Mutational analysis of a nanobody designed against a bacterial DUF433 domain-containing protein

Target, the DUF433 domain-containing protein: MLQEFLISRDQEVMGGTPVFAGTRVPVQALIEELMAGRSIHEFQEGYPRVETEQIIELLRRVSEMLETAHI

Starting nanobody: QVQLVESGGGSVQAGGSLRLSCAASGYNFIILATAWFRQAPGKGDERVAVIYIGNGYTNYADSVKGRFTISQDNAKNTVYLQMNSLKPEDTALYYCASVIFDSDGELTLNWGQGTQVTVSS

Predicted complex (target, then binder):
């Protein structure tokens, strides 16, 4: 279960698209910028309301899910 | 609803190569990372390789470094595992698993059904 302070969904915010909490920045925007070869720092220059801790915590959770995964 | 489908398993002689595919399909999802796991009879599972979608960062188990390569084709929503210099010890059921934001906005781990790799000496 994802915690509210990292990711939020609100039907009045972009139709319920997952965004970084406290922002209107979609999580997909981070993925698209990274696929374009931009760093996290470069992403934040374009999306300054997204805090470094939000990005790092999302990545930490992804890594933890894979580290604890069992067949 | 995201479905992962593995393909490319089979039988090869030691020293041979295989390429596994993990194709994702579904509606309104975002893949953040994909990993390959394997399970040999009588052994625990092992995470063999990981790729983080976006920047392409990869990590490998020591047992496969230099022999296996994980890669992505974002246009096809497909992740590959190229397995070279295969050894009998690589015999296992291989599963892909992806960390996905699904259409409900939940971060979930999704598994394929598995594909068998058998390496004979």
């Amino acid at each position: 279960m994802l915690q509210e302070f990292l990711i939020s969904r609100d039907q009045e915010v972009m139709g319920g698209t997952p965004v970084f909490a406290g922002t209107r920045v979609p999580v997909q925007a981070l993925i698209e910028e990274l696929m374009a070869g931009r760093s996290i720092h470069e992403f934040q220059e374009g999306y300054p309301r997204v805090e470094t801790e939000q990005i790092i915590e999302l990545l930490r959770r992804v890594s933890e899910m894979l580290e604890t995964a069992h067949i | 609803q995201v479905q992962l489908v593995e393909s490319g398993g089979g039988s090869v002689q030691a020293g041979g190569s295989l390429r596994l595919s993990c194709a994702a399909s579904g509606y309104n999802f975002i893949i953040l990372a994909t990993a390959w796991f394997r399970q040999a009879p009588g052994k625990g599972d092992e995470r063999v390789a990981v790729i983080y979608i976006g920047n392409g960062y990869t990590n490998y188990a020591d047992s496969v470094k230099g022999r296996f390569t994980i890669s992505q084709d974002n246009a096809k929503n497909t992740v590959y595992l190229q397995m070279n210099s295969l050894k009998p010890e690589d015999t296992a059921l291989y599963y892909c698993a992806s960390v996905i934001f699904d259409s409900d906005g939940e971060l979930t781990l999704n598994w394929g059904q598995g594909t068998q790799v058998t390496v004979s000496s």

The site on the target comprised two helical stretches, Val27 to Met35 and Leu58 to Glu67, the loop residues Ile7, Arg9 and Pro18, and the tail from Ala69 to Ile71. The nanobody met it with its three complementarity-determining regions (CDRs) and part of its framework. Residues are numbered sequentially along each chain, without an antibody numbering scheme. All structures and binding effects were computed, and experiments might show otherwise.

1. The first variant carried I30L in CDR1, where Ile30 lay against Gln28 and Ile31 of the target. Predicted affinity rose over that of the starting design, making this variant the running best. Leucine kept both partners, and nanobody Asp104 gained a salt bridge to target Arg9. Moving the side chain's branch point may have let the loops settle more favorably.

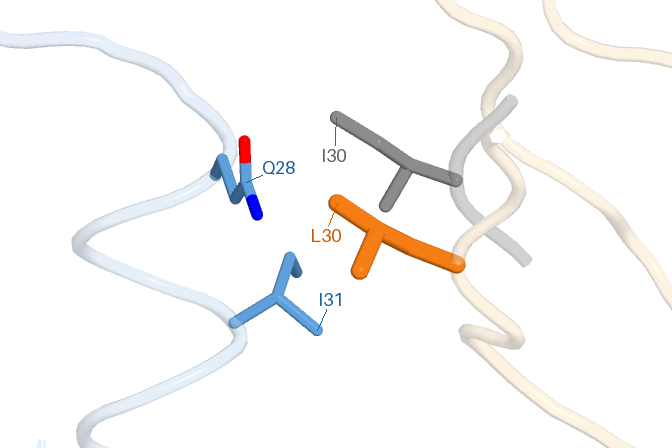
The I30L mutation beside target Gln28 and Ile31, with the old side chain gray, the new one orange and target residues blue. These views use one predicted model apiece and draw its polar contacts as dashes; the text follows the consensus of the predictions, so the two can differ.

2. A33K in CDR1 was combined with F101Y in CDR3. Ala33 had only grazed target Val62 and Leu66, while Phe101 rested on target Ile7, Pro18 and Val27. The pair was predicted to be very harmful and was dropped. No reliable complex emerged. A long, charged lysine would plausibly suit this nonpolar surface poorly, but its effect could not be separated from that of the tyrosine.

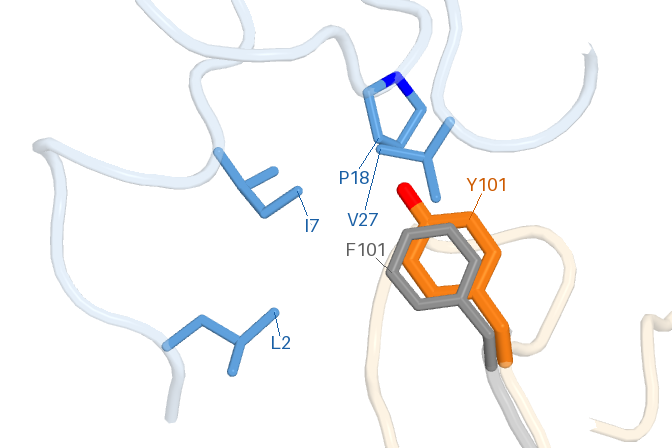
F101Y near target Ile7, Pro18 and Val27, with the variant superposed on the earlier pose.

3. Y52D and L107F were introduced together. Tyr52 in CDR2 contacted target Val62 and hydrogen-bonded to Ser63, and Leu107 in CDR3 lay along target Leu58, Val62 and Met65. Predicted affinity fell steeply, and neither mutation was kept. The nanobody could not be placed with confidence, leaving it unclear whether the new charge, the added bulk or both were responsible.

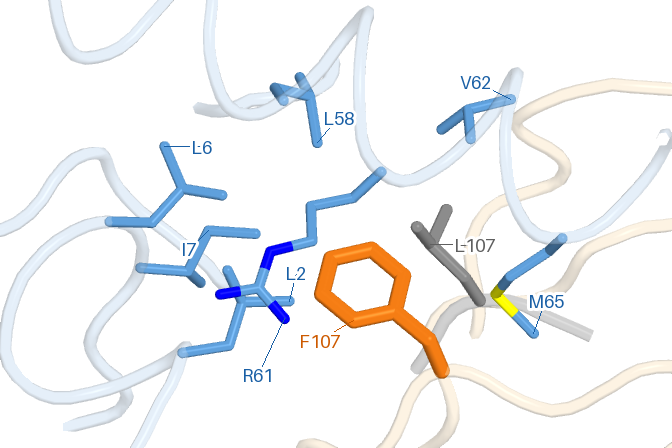
L107F among target Leu58, Arg61, Val62 and Met65.

4. F101L replaced the aromatic ring that faced target Ile7, Pro18 and Val27 with a smaller aliphatic group. This mutation was expected to enhance affinity and joined I30L in the running best. Leucine retained those partners. Nanobody Leu30 now reached target Val27 and the Ser103 backbone hydrogen-bonded to target Arg9, although nanobody Ala35 and Ile53 drew away from target Leu66 and Met35, respectively. The smaller side chain may have covered the same hydrophobic patch while letting its neighbors approach.

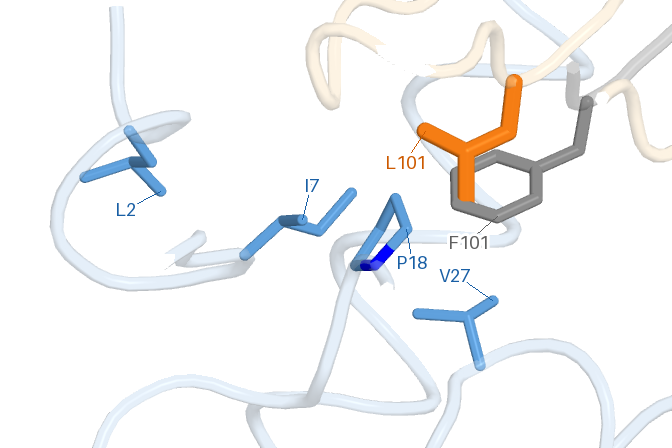
F101L with target Leu2, Ile7, Pro18 and Val27.

5. L107Q introduced an amide where leucine, in the running best, contacted target Leu58, Arg61 and Met65. Predicted affinity decreased, so leucine stayed. Glutamine hydrogen-bonded to the target backbone at Leu58 and still touched Arg61, but no longer Met65. The new bond apparently did not repay the lost hydrophobic packing.

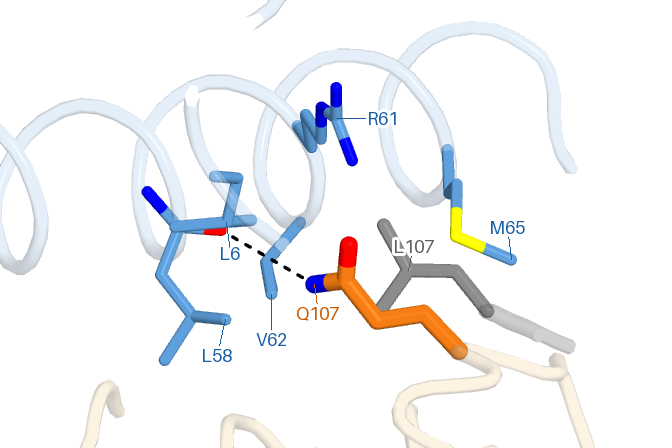
L107Q near target Leu58, Arg61 and Met65, with the earlier nanobody superposed on the new pose.

6. In CDR1, L32Q altered a leucine that bridged the two target helices through Ile31 and Val62. The variant was set aside after a large fall in predicted affinity. Glutamine kept only Val62, and nanobody Leu30 also lost target Ile31. A polar amide was probably a poor match for this hydrophobic space.

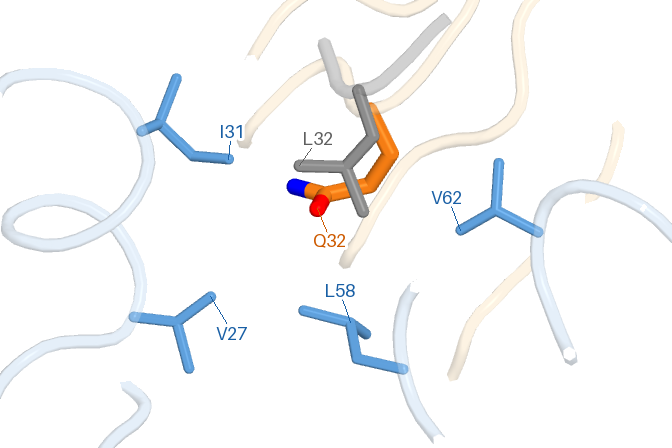
L32Q among target Val27, Ile31, Leu58 and Val62.

7. Two CDR3 mutations, V99A and E106Q, came next. Val99 sat against target Val62, Met65 and Leu66, whereas Glu106 had no persistent partner. Together they were expected to reduce affinity greatly and were discarded. Alanine only brushed Val62 and Met65, Gln106 remained unengaged, and nanobody Leu101 and Leu107 lost target Pro18 and Leu58, respectively. Underfilling at position 99 seemed the likelier cause, though the removed charge could have contributed.

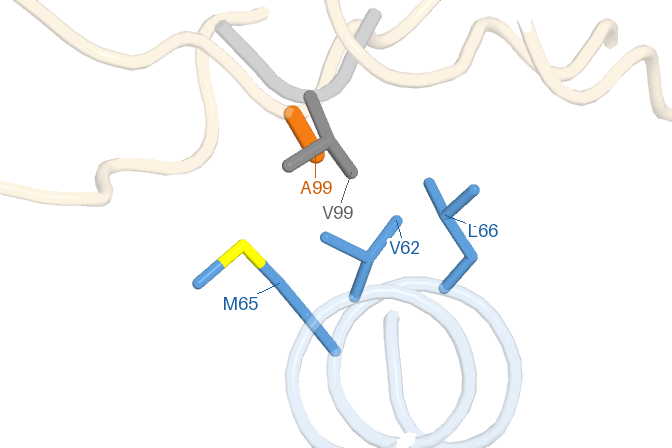
V99A facing target Val62, Met65 and Leu66.

8. L32M and L107Y exchanged two leucines, the first touching target Ile31 and Val62, the second target Leu58, Arg61 and Met65. Predicted affinity decreased sharply, and the running best stood. Met32 traded Ile31 for Leu58, while Tyr107 hydrogen-bonded to the Leu58 backbone and traded Arg61 for Val62. Nanobody Leu30 lost target Val27 and Gln28, and framework Asp45 lost its hydrogen bond to target His70. Such scattered changes suggested that the pair had shifted the whole nanobody.

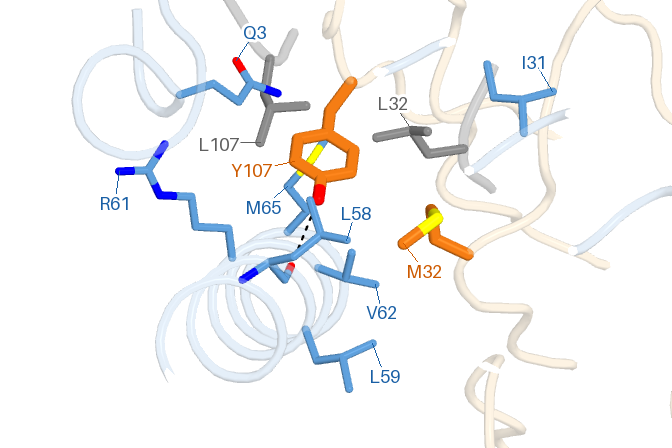
L107Y and L32M with target Ile31, Leu58, Arg61, Val62 and Met65.

9. L30Y was paired with L101M. Leu30 had contacted target Val27, Gln28 and Ile31, and Leu101 target Ile7, Pro18 and Val27. The combination was predicted to be harmful and was not retained. Tyr30 formed hydrogen bonds to target Gln28 and Glu32, but Met101 kept only Val27, and nanobody Ser103 lost its backbone bond to target Arg9. The losses around CDR3 may have outweighed the polar gains in CDR1.

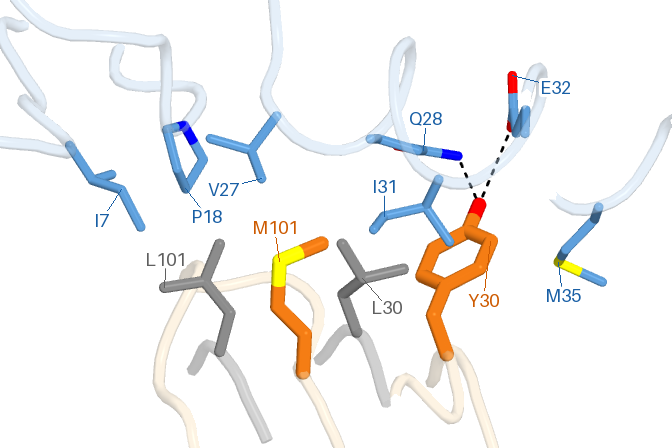
L30Y and L101M with target Ile7, Pro18, Val27, Gln28, Ile31 and Glu32.

10. L107D placed a negative charge where leucine had met target Leu58, Arg61 and Met65. Predicted affinity fell, and the mutation was dropped. Aspartate formed a salt bridge with Arg61 but gave up both nonpolar partners, and the CDR1 contacts rearranged, with nanobody Leu32 losing target Ile31. As with glutamine, a polar interaction seemed worth less here than leucine's packing.

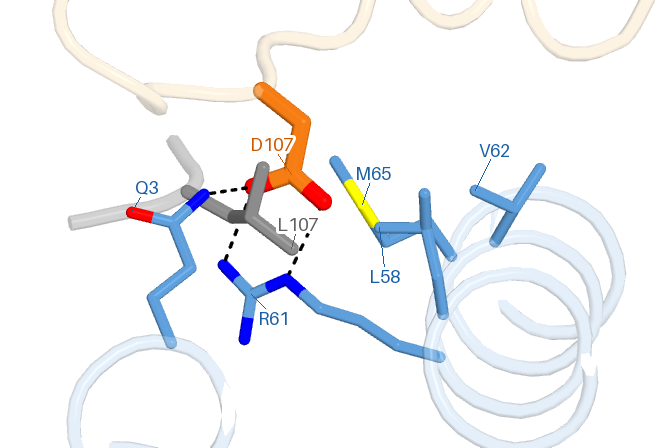
L107D beside target Leu58, Arg61, Val62 and Met65.

11. I53T and N55D made CDR2 more polar at positions that only lightly touched target Met35 and Leu34, respectively. Predicted affinity increased, and both mutations entered the running best. Thr53 settled against target Ile31, while Asp55 remained at the fringe of Leu34. The smaller threonine may have fitted better beside this helix, but neither mutation was tested alone.

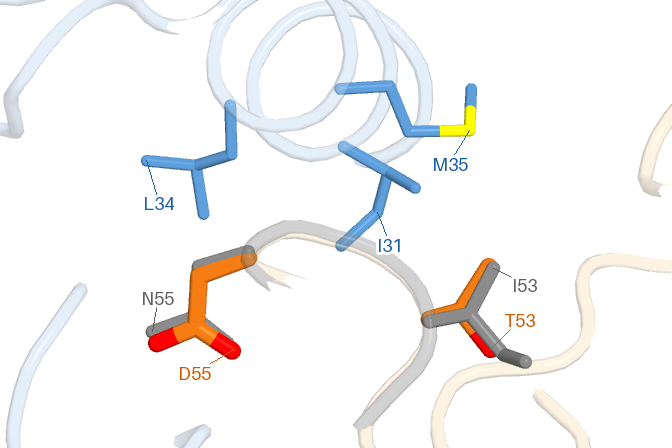
I53T and N55D near target Ile31, Leu34 and Met35.

12. L32T shortened the side chain spanning target Ile31 and Val62. It was predicted to be strongly harmful, and leucine was retained. Like glutamine, threonine held Val62 but lost Ile31, probably being too short and too polar to join the two helices.

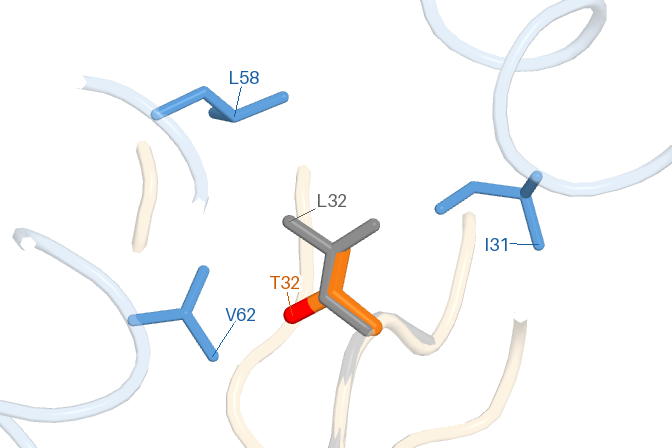
L32T with target Ile31, Leu58 and Val62.

13. V99W put the largest side chain where valine had nestled against target Val62, Met65 and Leu66. A steep decrease in predicted affinity left the running best unchanged. No dependable binding geometry was obtained, so new contacts could not be assigned. The indole ring presumably exceeded the space available.

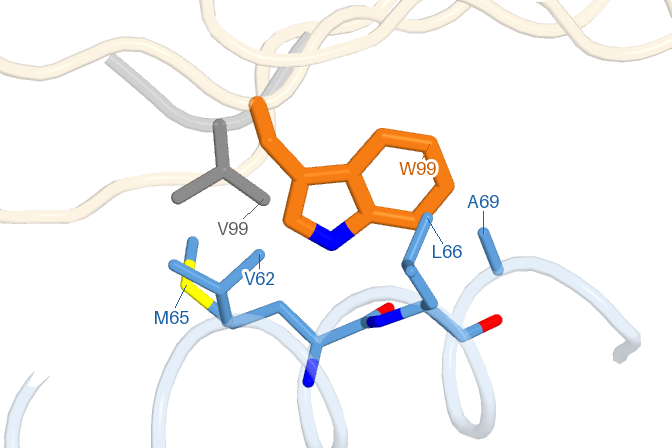
V99W facing target Val62, Met65, Leu66 and Ala69.

14. Y52W enlarged the CDR2 aromatic residue that lay on target Val62 and Ser63 and hydrogen-bonded to the latter. The exchange was predicted to be harmless but offered no clear gain, so tyrosine stayed. Tryptophan lacked the hydrogen bond, yet covered both residues and extended to target Leu59. The extra packing may have balanced the loss.

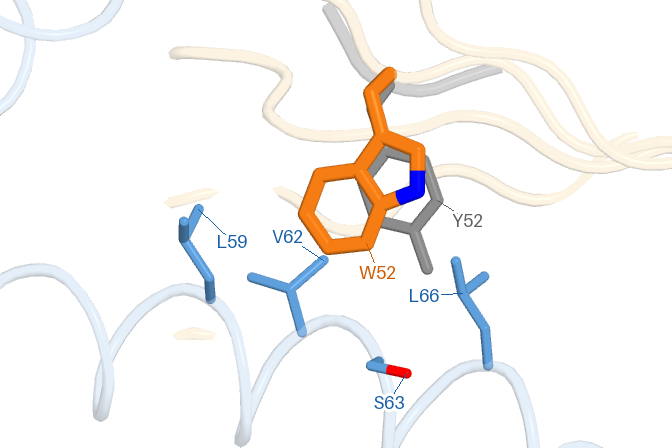
Y52W beside target Leu59, Val62, Ser63 and Leu66.

15. L32F and L101F installed rings where Leu32 touched target Ile31 and Val62 and Leu101 touched target Ile7, Pro18 and Val27. The pair was expected to reduce affinity severely and was rejected. Phe32 kept its partners and added target Val27 and Leu58, while Phe101 lost Val27. Reversing F101L probably explained part of the decline, and the ring at position 32 may have crowded the interface despite its wider contacts.

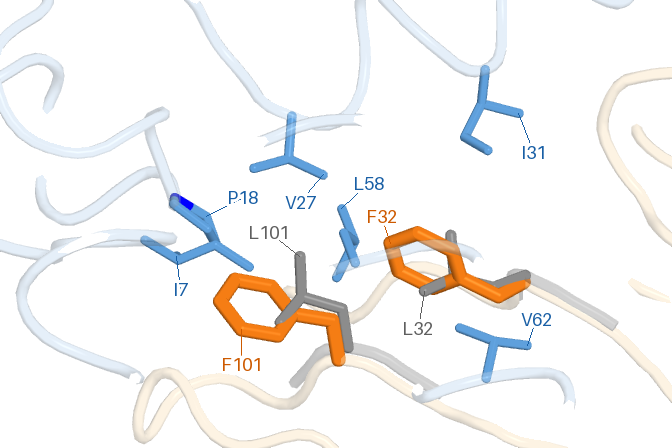
L32F and L101F with target Ile7, Pro18, Val27, Ile31, Leu58 and Val62.

16. D102R reversed the charge of a CDR3 residue that merely skimmed target Pro18. Predicted affinity decreased, and aspartate was kept. Arginine made only glancing contact with target Val27 and Ile31, and nanobody Ser103 lost its backbone bond to target Arg9. Added positive charge may have unsettled a loop that bound an arginine.

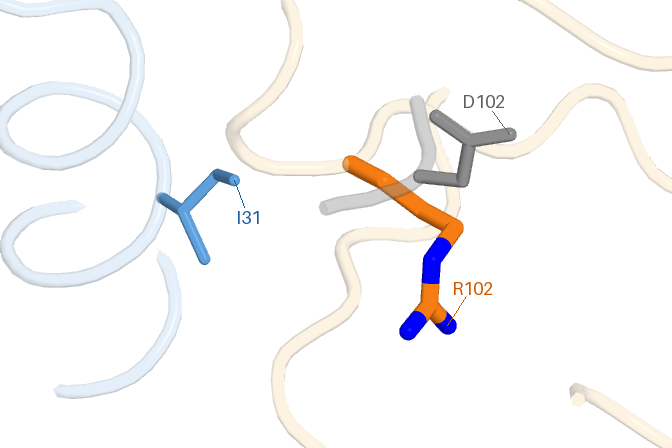
D102R and target Ile31, with the earlier nanobody superposed on the new pose.

17. G54A added a methyl group to the CDR2 glycine whose backbone hydrogen-bonded to that of target Met35. The mutation was predicted to be harmful and was not carried forward. Alanine preserved the bond and gained target Ile31 and Leu34, while nanobody Tyr52 gained target Leu66. These contacts did not explain the result; the turn may have needed a backbone conformation easier for glycine.

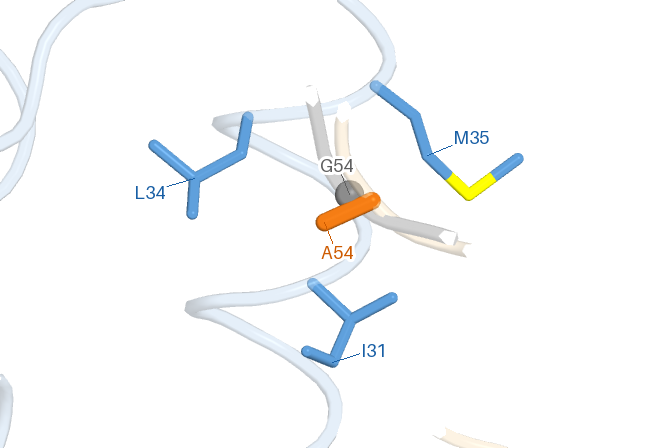
G54A beside target Ile31, Leu34 and Met35.

18. L109F enlarged a CDR3 leucine that rested on target Ala69. Predicted affinity fell substantially, leaving the running best in place. Phenylalanine additionally reached target Met65 and Leu66, but framework Phe37 and Asp45 lost their packing against target Ile71, and nanobody Tyr52 lost its bond to target Ser63. The ring may have wedged the target's tail away from the framework.

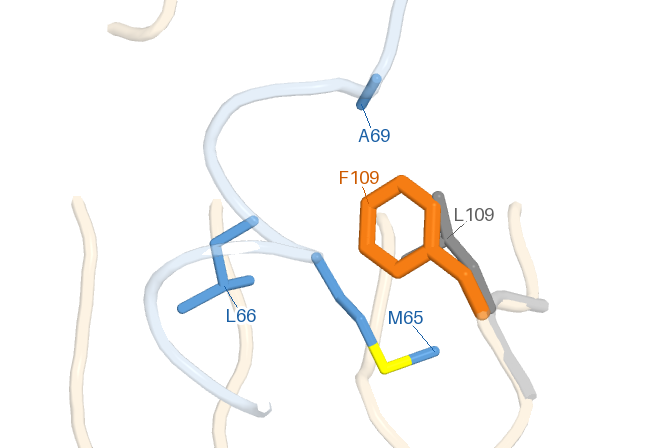
L109F with target Met65, Leu66 and Ala69.

19. G105S gave a side chain to a CDR3 glycine in marginal contact with target Ile7, Arg9 and Pro18. Predicted affinity was essentially unchanged, and glycine remained. Serine hydrogen-bonded to the backbone of target Ser8, perhaps gaining little because that bond replaced similar ones to water.

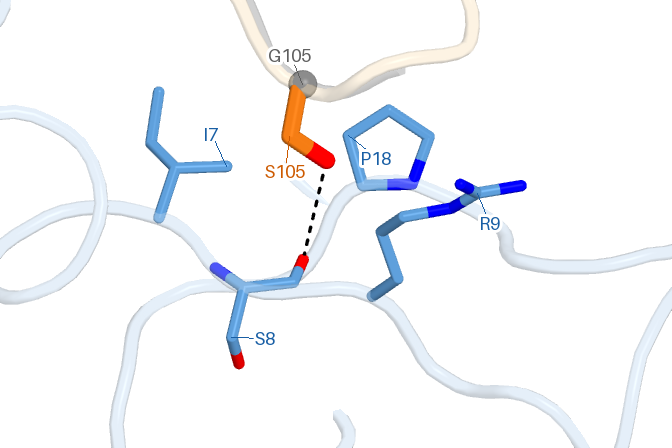
G105S near target Ile7, Ser8, Arg9 and Pro18.

The best design overall was variant 11, which carried I30L, I53T, N55D and F101L. Its predicted affinity was far higher than that of the starting nanobody, and its interface was modeled with confidence.

Final nanobody: QVQLVESGGGSVQAGGSLRLSCAASGYNFLILATAWFRQAPGKGDERVAVIYTGDGYTNYADSVKGRFTISQDNAKNTVYLQMNSLKPEDTALYYCASVILDSDGELTLNWGQGTQVTVSS

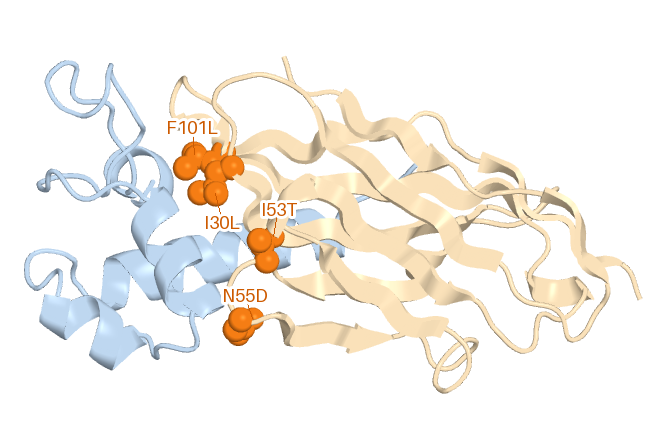
The final complex, with the target pale blue, the nanobody pale orange and the side chains changed by I30L, I53T, N55D and F101L as orange spheres.

Taken together, the predictions favored a binder with medium-sized aliphatic side chains at the center of the interface. Leucine was preferred at position 30 against target Val27, Gln28 and Ile31, at 32 between target Ile31 and Val62, at 101 against target Ile7, Pro18 and Val27, at 107 along target Leu58, Arg61 and Met65, and at 109 on target Ala69. Valine suited position 99, opposite target Val62, Met65 and Leu66.

Around this core, the predictions favored tyrosine or tryptophan at binder position 52, glycine at 54, and Thr53 with Asp55 as a pair. In CDR3, aspartate was preferred to arginine at 102, Ser103 and Asp104 held target Arg9, and position 105 accepted glycine or serine. Framework Phe37, Asp45, Arg47, Tyr95 and Trp111 engaged the target's C-terminal end, although none was varied. The changes to avoid were polar residues at 32 or 107 and large rings at 99 or 109, and, less certainly because they came with other mutations, rings at 32 or 107 and alanine at 99. New hydrogen bonds, salt bridges or wider contacts did not raise predicted affinity when they displaced the packing of the aliphatic core.